Engineer: The target is the DUF2141 domain-containing protein from Putridiphycobacter roseus: MSLSFGQLKGEIATDKRPLLQPFDFEIVGSKNAILVFNITVNEKGDVVTCELDKMATTGYSTPNMVKGKNKIKAELKFVADTMYPQFHRGTVTITVQKAD

The starting nanobody, numbered sequentially along its chain, is: QVQLQESGGGLVQAGGSLTLSCAVSGLTLSKYVLGWFRQAPGKEREFVAAILWSSGSPYYTDSVKGRFTISRDNAKNTVFLQMNSLKPEDTAVYYCAAMKLGVGSSITNSADYKYWGQGTQVTVSS

Structure prediction before any mutation:
Amino acid sequence: MSLSFGQLKGEIATDKRPLLQPFDFEIVGSKNAILVFNITVNEKGDVVTCELDKMATTGYSTPNMVKGKNKIKAELKFVADTMYPQFHRGTVTITVQKAD
Amino acid sequence: QVQLQESGGGLVQAGGSLTLSCAVSGLTLSKYVLGWFRQAPGKEREFVAAILWSSGSPYYTDSVKGRFTISRDNAKNTVFLQMNSLKPEDTAVYYCAAMKLGVGSSITNSADYKYWGQGTQVTVSS
Repeated sequence: MSLSFGQLKGEIATDKRPLLQPFDFEIVGSKNAILVFNITVNEKGDVVTCELDKMATTGYSTPNMVKGKNKIKAELKFVADTMYPQFHRGTVTITVQKAD
Repeated sequence: QVQLQESGGGLVQAGGSLTLSCAVSGLTLSKYVLGWFRQAPGKEREFVAAILWSSGSPYYTDSVKGRFTISRDNAKNTVFLQMNSLKPEDTAVYYCAAMKLGVGSSITNSADYKYWGQGTQVTVSS
């Protein structure tokens, strides 16, 4: 357990770019998983690329990956500010809890 | 000691204007987001506006866009909320708050703001 373990890493985390709104890094899915996605965020704060990192991911399934990717692209929003790079990179870790 | 001191609240007629101020001491504001939240009786505290101190970039909740303007004065460590075209629905206690930039922090989430002022009452009559 690590209360300070970041579900966000990379340049985005190094630069401490804040989120516009809260984001829940946990989802319910078909089986337990830890999904790691490589992302790029534009200057407007939108996630513009989002690809699974297969080496860092455990418990992969296509339904879980699709659900996690769609959630990130739809809901993960960062603050827009000209002090951030046009192609701001990082990783997002989504924890998938199996439905009971 | 960190202090956030709001001022400028009061009673105003609908359609009127008020400027709220929040003077901040005890923080290096370049590492902070300054926000305004409000709480009406019987309601949850809600996000109104925020400003990233270092860049001056502002953010607003939808219901106040075009009517409210957040700004700051670097020399005075003071953030302002200019409220125009006020509506009875804007009646609330307005709180100034400060959030240190951190991984995963959210500018609209009151739980991520560590420092809070005492609040100032804004009452908008029809």

Analyst: All the structures and binding changes here are computed predictions, not experimental observations.

Engineer: Were the binder to carry Val103Pro + Gly104Asn + Ser106Leu in CDR3, how would it fare?

Analyst: Likely far worse. In the parent sequence, Val103 rests against the target's Leu8 and Ala13, Gly104 grazes its Leu8 and Leu19, and Ser106 meets its Gln21 and Pro22. The mutant cannot be placed reliably on the target. Adding proline while removing glycine may restrict the loop's shape, but no swap can be singled out.

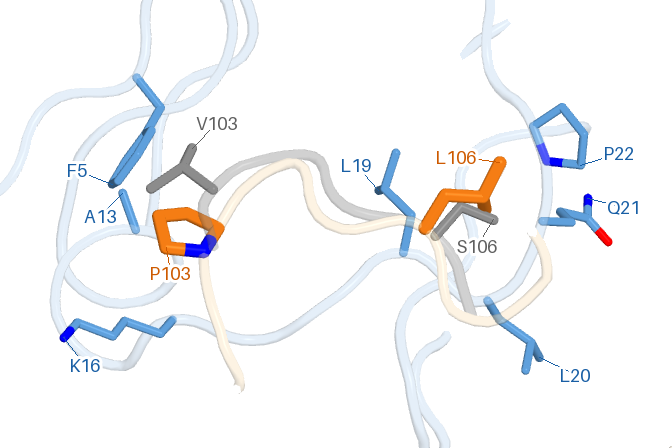
Ser106Leu and Val103Pro near target Ala13, Gln21 and Pro22, with old side chains gray, new ones orange and target residues blue. Here and below, any dashes link polar atoms that lie close in one sampled model; the discussion ignores those that don't recur across predictions.

Engineer: If the parent sequence acquires Leu52Arg + Tyr59Phe in CDR2, which way does binding move?

Analyst: Sharply downward, most likely. Leu52 lies against the target's Val79 and Asp81, while Tyr59 touches its Leu20 and Val79 and hydrogen-bonds to its Ala80 backbone. No dependable binding arrangement emerges. Arginine puts a long, charged chain by a hydrophobic contact and phenylalanine lacks the hydroxyl, so either could contribute.

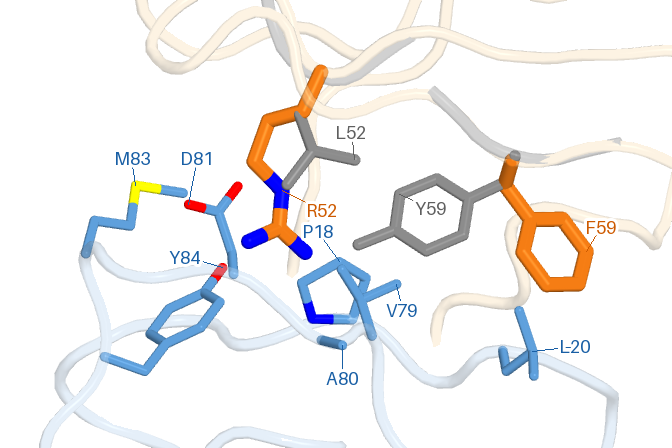
Tyr59Phe and Leu52Arg, overlaid on the earlier design's pose, near target Val79, Ala80 and Asp81.

Engineer: What does Ser106Val alone do to affinity?

Analyst: It is predicted to leave it about the same. Valine keeps the contacts with target Gln21 and Pro22 and adds Leu19. However, binder Leu52 eases off target Asp81, and binder Asn109 off target Pro22, perhaps cancelling the gain. The swap is not kept.

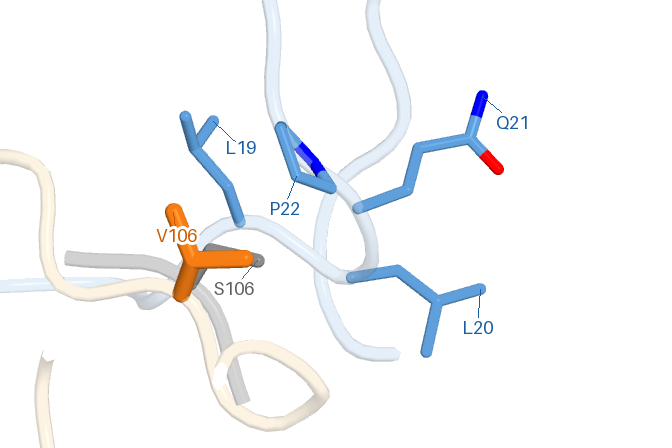
Ser106Val beside target Leu19, Gln21 and Pro22.

Engineer: Could Ser54Met + Ser106Met + Ile107Leu, spanning CDR2 and CDR3, weaken the interaction?

Analyst: Yes, it likely weakens it greatly. Ile107 nestles against the target's Pro18, Leu20 and Val79 and makes a backbone hydrogen bond with its Leu19. Leucine loses that bond and the Leu20 contact, and binder Thr108 loses its bond to that same Leu20's backbone. Met54 finds no stable partner, and Met106 no new one. Isoleucine's branching near the backbone may hold this stretch in place, though that swap is not isolated.

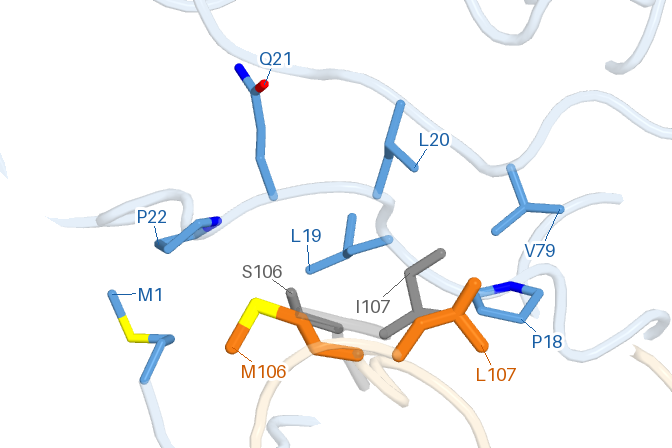
Ser106Met and Ile107Leu beside target Pro18 through Pro22 and Val79.

Engineer: Give a verdict on Ser57Asn + Ser106Lys: tighter, looser or the same?

Analyst: Much looser, by prediction. Ser57, in CDR2, normally hydrogen-bonds to target Asp81, and the mutant has no trustworthy placement. Asparagine may have the wrong reach for that bond, or lysine may sit poorly by target Pro22.

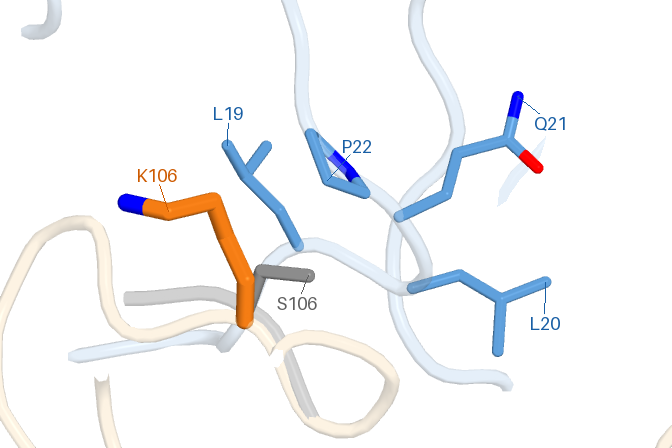
Ser106Lys beside target Leu19, Gln21 and Pro22.

Engineer: Can you tell me whether Ser55Asp + Tyr59Phe damages the interface?

Analyst: Yes, binding likely suffers badly. Ser55 is CDR2's other hydrogen-bond partner for target Asp81, and aspartate there would set two negative charges side by side. Phe59 also cannot bond to the target's Ala80 backbone as tyrosine does. Repulsion is plausible, but the mutant's position is too uncertain to confirm it.

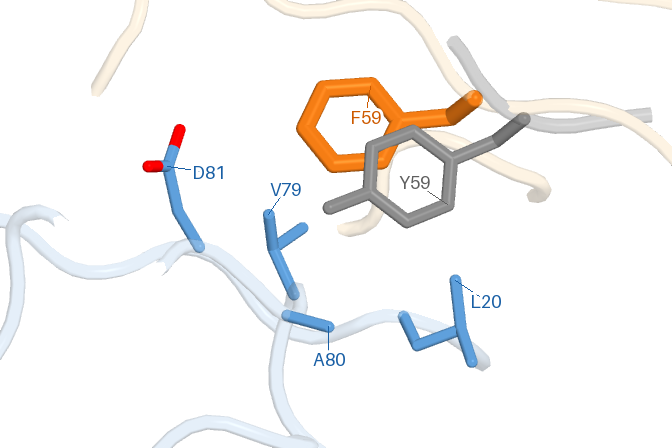
Tyr59Phe beside target Leu20, Val79 and Ala80.

Engineer: How would a binder carrying Ser105Arg in CDR3 fare against the parent sequence?

Analyst: Likely better, and it becomes the new parent sequence. Serine and arginine make the same backbone hydrogen bond with target Leu19, while binder Tyr59 loses its contact with target Leu20. These contacts do not explain the gain.

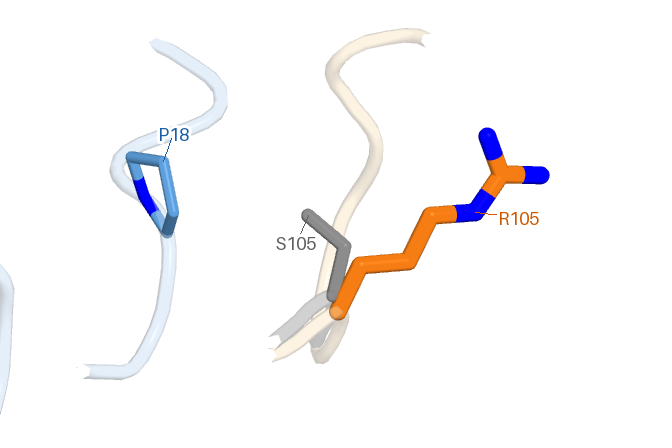
Ser105Arg near target Pro18.

Engineer: Suppose it then acquires Ser55Lys + Ser57Val + Arg105Leu. Where does binding go?

Analyst: Downward, most likely. Both serine hydrogen bonds to target Asp81 disappear: Lys55 leans on target Met83 without forming a salt bridge, and Val57 merely presses against the aspartate. Leu105 keeps the backbone bond. Depriving a carboxylate of its partners is probably costly, though losing the arginine may also matter.

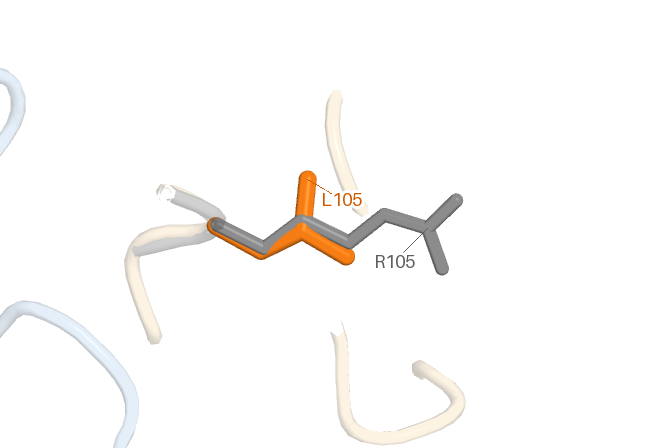
Arg105Leu, with no target residue close enough to be drawn.

Engineer: What does Lys31Asp + Gly104Ala do to affinity?

Analyst: It is expected to raise it, so both swaps join the parent sequence. Alanine's methyl reaches target Phe25, where glycine only brushes target Leu8 and Leu19, and binder Leu101 gains a contact with target Lys16. Position 31, in CDR1, has no lasting contact before or after. The added packing may help, but the charge reversal could contribute too.

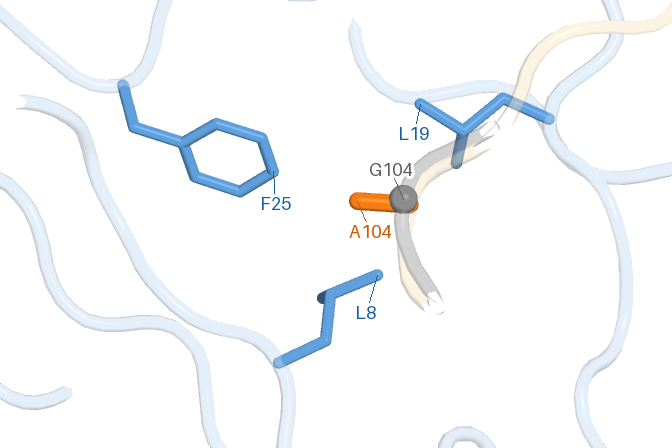
Gly104Ala near target Leu8, Leu19 and Phe25.

Engineer: Could Ala104Gly + Arg105Ser weaken the interaction?

Analyst: Yes, it likely does. The contacts with target Phe25 and Lys16 vanish, although the backbone bond to its Leu19 survives. This mutant is the starting nanobody plus Asp31, so at least one of the reverted CDR3 residues appears useful here.

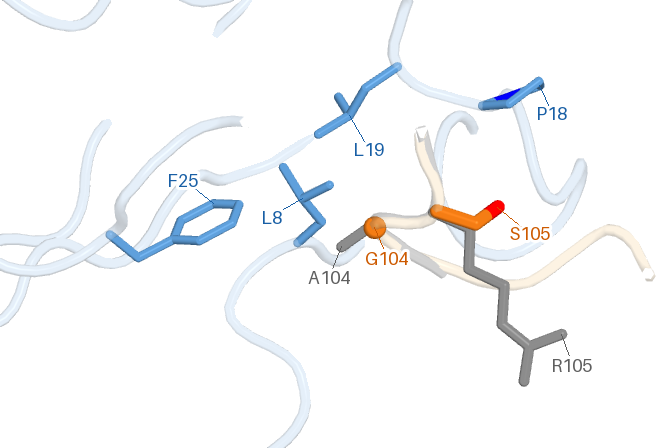
Ala104Gly and Arg105Ser near target Pro18, Leu19 and Phe25.

Engineer: Your verdict on Tyr59Phe + Leu101Phe: tighter, looser or the same?

Analyst: About the same in the prediction, and the parent sequence stays. Phe59 keeps target Val79 but loses the packing and hydrogen bond at its Ala80. Phe101 keeps target Pro18 but loses its Lys16. The tyrosine hydroxyl thus looks dispensable, which casts suspicion on Leu52Arg and Ser55Asp in the earlier pairs.

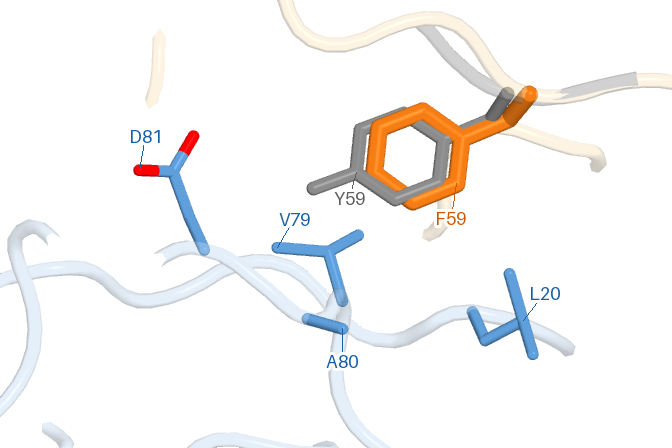
Tyr59Phe near target Val79, Ala80 and Asp81.

Engineer: Does Leu52Phe + Ser57Ala damage the interface?

Analyst: Yes, binding likely suffers greatly. Leu52 only skims the target in this parent sequence, whereas phenylalanine presses on target Pro18, Val79 and Met83. Ala57 cannot hydrogen-bond to target Asp81 with its side chain. The extra packing may fail to repay that lost bond, or the ring may itself crowd the site.

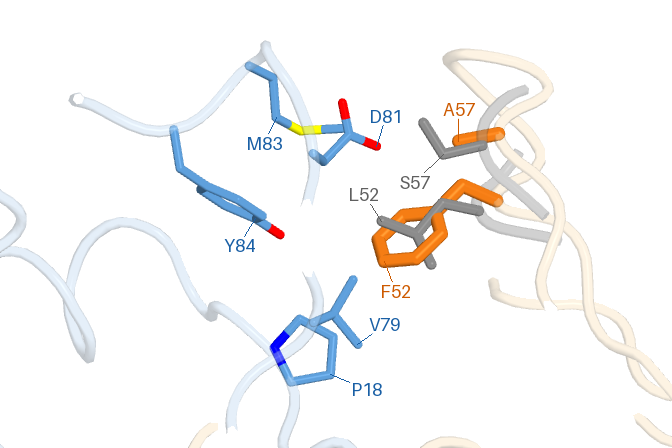
Leu52Phe and Ser57Ala near target Pro18, Val79, Asp81 and Met83.

Engineer: Were the binder to carry Leu101Trp + Ala104Leu + Ser106Met, how would it fare?

Analyst: Likely far worse. In the parent sequence, Leu101 meets target Lys16 and Pro18, Ala104 meets target Phe25, and Ser106 now hydrogen-bonds to the backbone of target Leu20 and Gln21. With all three enlarged, no convincing complex forms, perhaps because CDR3 lacks room for the combined bulk.

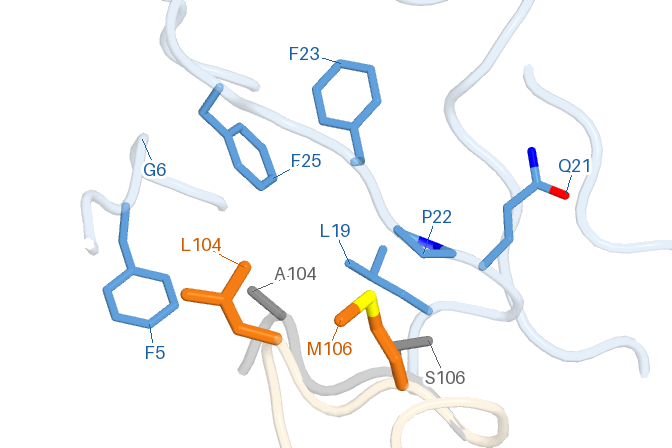
Ser106Met and Ala104Leu near target Leu19, Gln21, Pro22 and Phe25.

Engineer: With Ser106Val + Ile107Val, which direction would binding move?

Analyst: Downward, most likely. Val107 retains target Pro18 and the backbone bond to its Leu19 but, a carbon shorter, misses its Leu20 and Val79. Val106 keeps serine's packing without its hydrogen bonds, and binder Ala104 and Asn109 lose contacts too. Since Ser106Val alone looks neutral in an earlier background, the shortened residue 107 is the likelier cause.

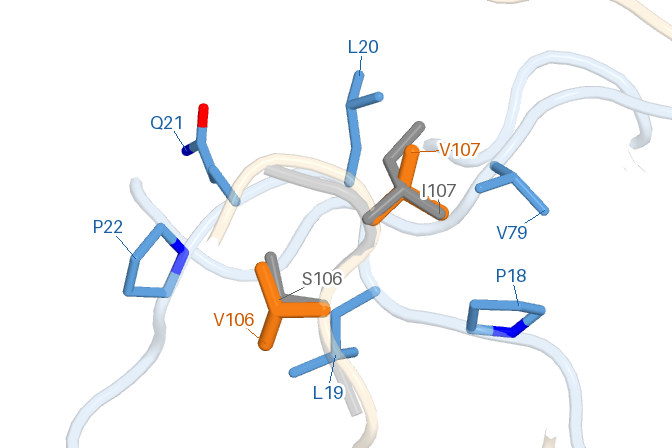
Ser106Val and Ile107Val beside target Pro18 through Pro22 and Val79.

Engineer: What does Leu52Tyr + Ser55Glu do to affinity?

Analyst: It is predicted to reduce it steeply. Tyr52 gains packing against target Pro18, Val79 and Met83, plus a hydrogen bond to its Tyr84. Glu55 trades the bond to target Asp81 for contact with its Met83. Again a ring at 52 accompanies a lost serine bond, so their effects cannot be separated, and the added negative charge may repel the aspartate.

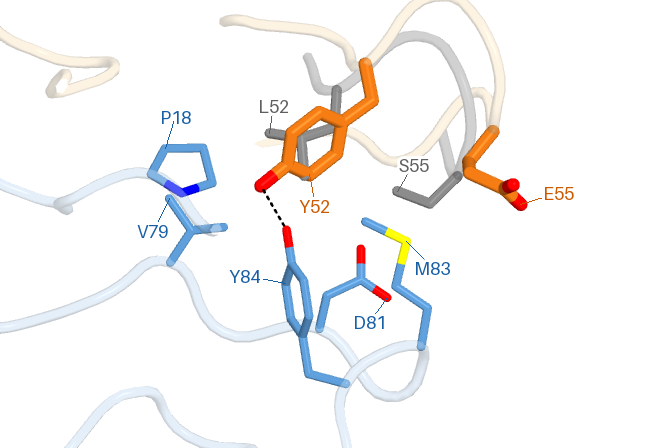
Leu52Tyr and Ser55Glu near target Asp81, Met83 and Tyr84.

Engineer: Could Tyr59Val + Ala104Gly + Ser106Val weaken the interaction?

Analyst: Unlikely; it is expected to strengthen it, and all three swaps are kept. Val59 holds target Val79 but releases its Ala80, Gly104 gives up target Phe25, and Val106 covers target Leu19, Gln21 and Pro22 without serine's hydrogen bonds. Binder Ser57 gains packing against target Asp81, while Ile107 and Asn109 lose the target's Pro18 and Pro22, respectively. Valines may suit these largely nonpolar spots, but the contacts, mostly losses, do not account for the improvement.

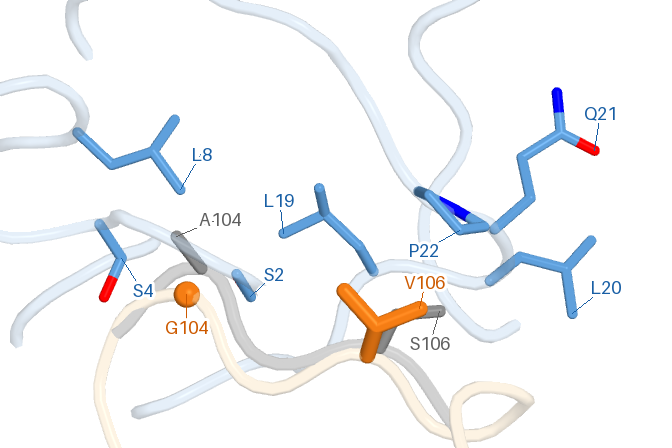
Ser106Val and Ala104Gly near target Leu8, Leu19, Gln21 and Pro22.

Engineer: Which design comes out best overall?

Analyst: That last mutant, which differs from the start by Lys31Asp + Tyr59Val + Ser105Arg + Ser106Val. It is predicted to bind far better than the start, with a confidently modelled interface: QVQLQESGGGLVQAGGSLTLSCAVSGLTLSDYVLGWFRQAPGKEREFVAAILWSSGSPVYTDSVKGRFTISRDNAKNTVFLQMNSLKPEDTAVYYCAAMKLGVGRVITNSADYKYWGQGTQVTVSS

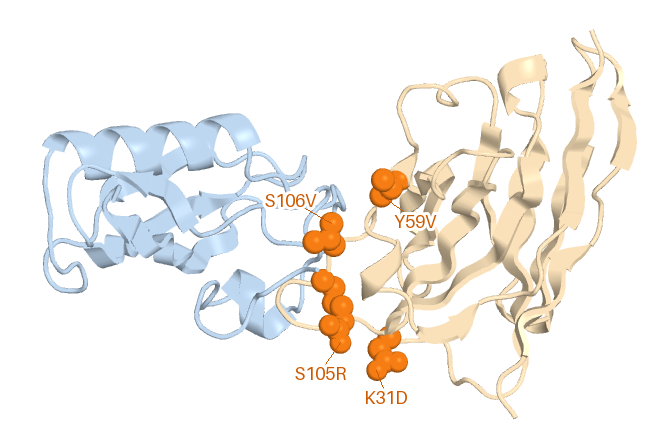
The final complex, with the target pale blue, the binder pale orange and side chains that differ from the start as orange spheres.

Engineer: So what does this target want from a binder?

Analyst: The predictions favor two anchors. In CDR3, residues 105 and 107 pair with the backbone of target Leu19, and Thr108 bonds to that of target Leu20. Arginine is preferred over serine at 105, and isoleucine at 107 reaches target Leu20 and Val79. Binder Leu101 and Val103 add hydrophobic packing, with glycine or alanine at 104 and serine or valine at 106.

In CDR2, they favor small hydroxyl side chains at 55 and 57 for target Asp81, with Leu52 and a hydrophobic residue at 59 against target Val79. They disfavor replacing those serines, enlarging 52, altering Ile107 or loading 104 and 106 with long side chains, although each of those warnings rests on mutants with several swaps.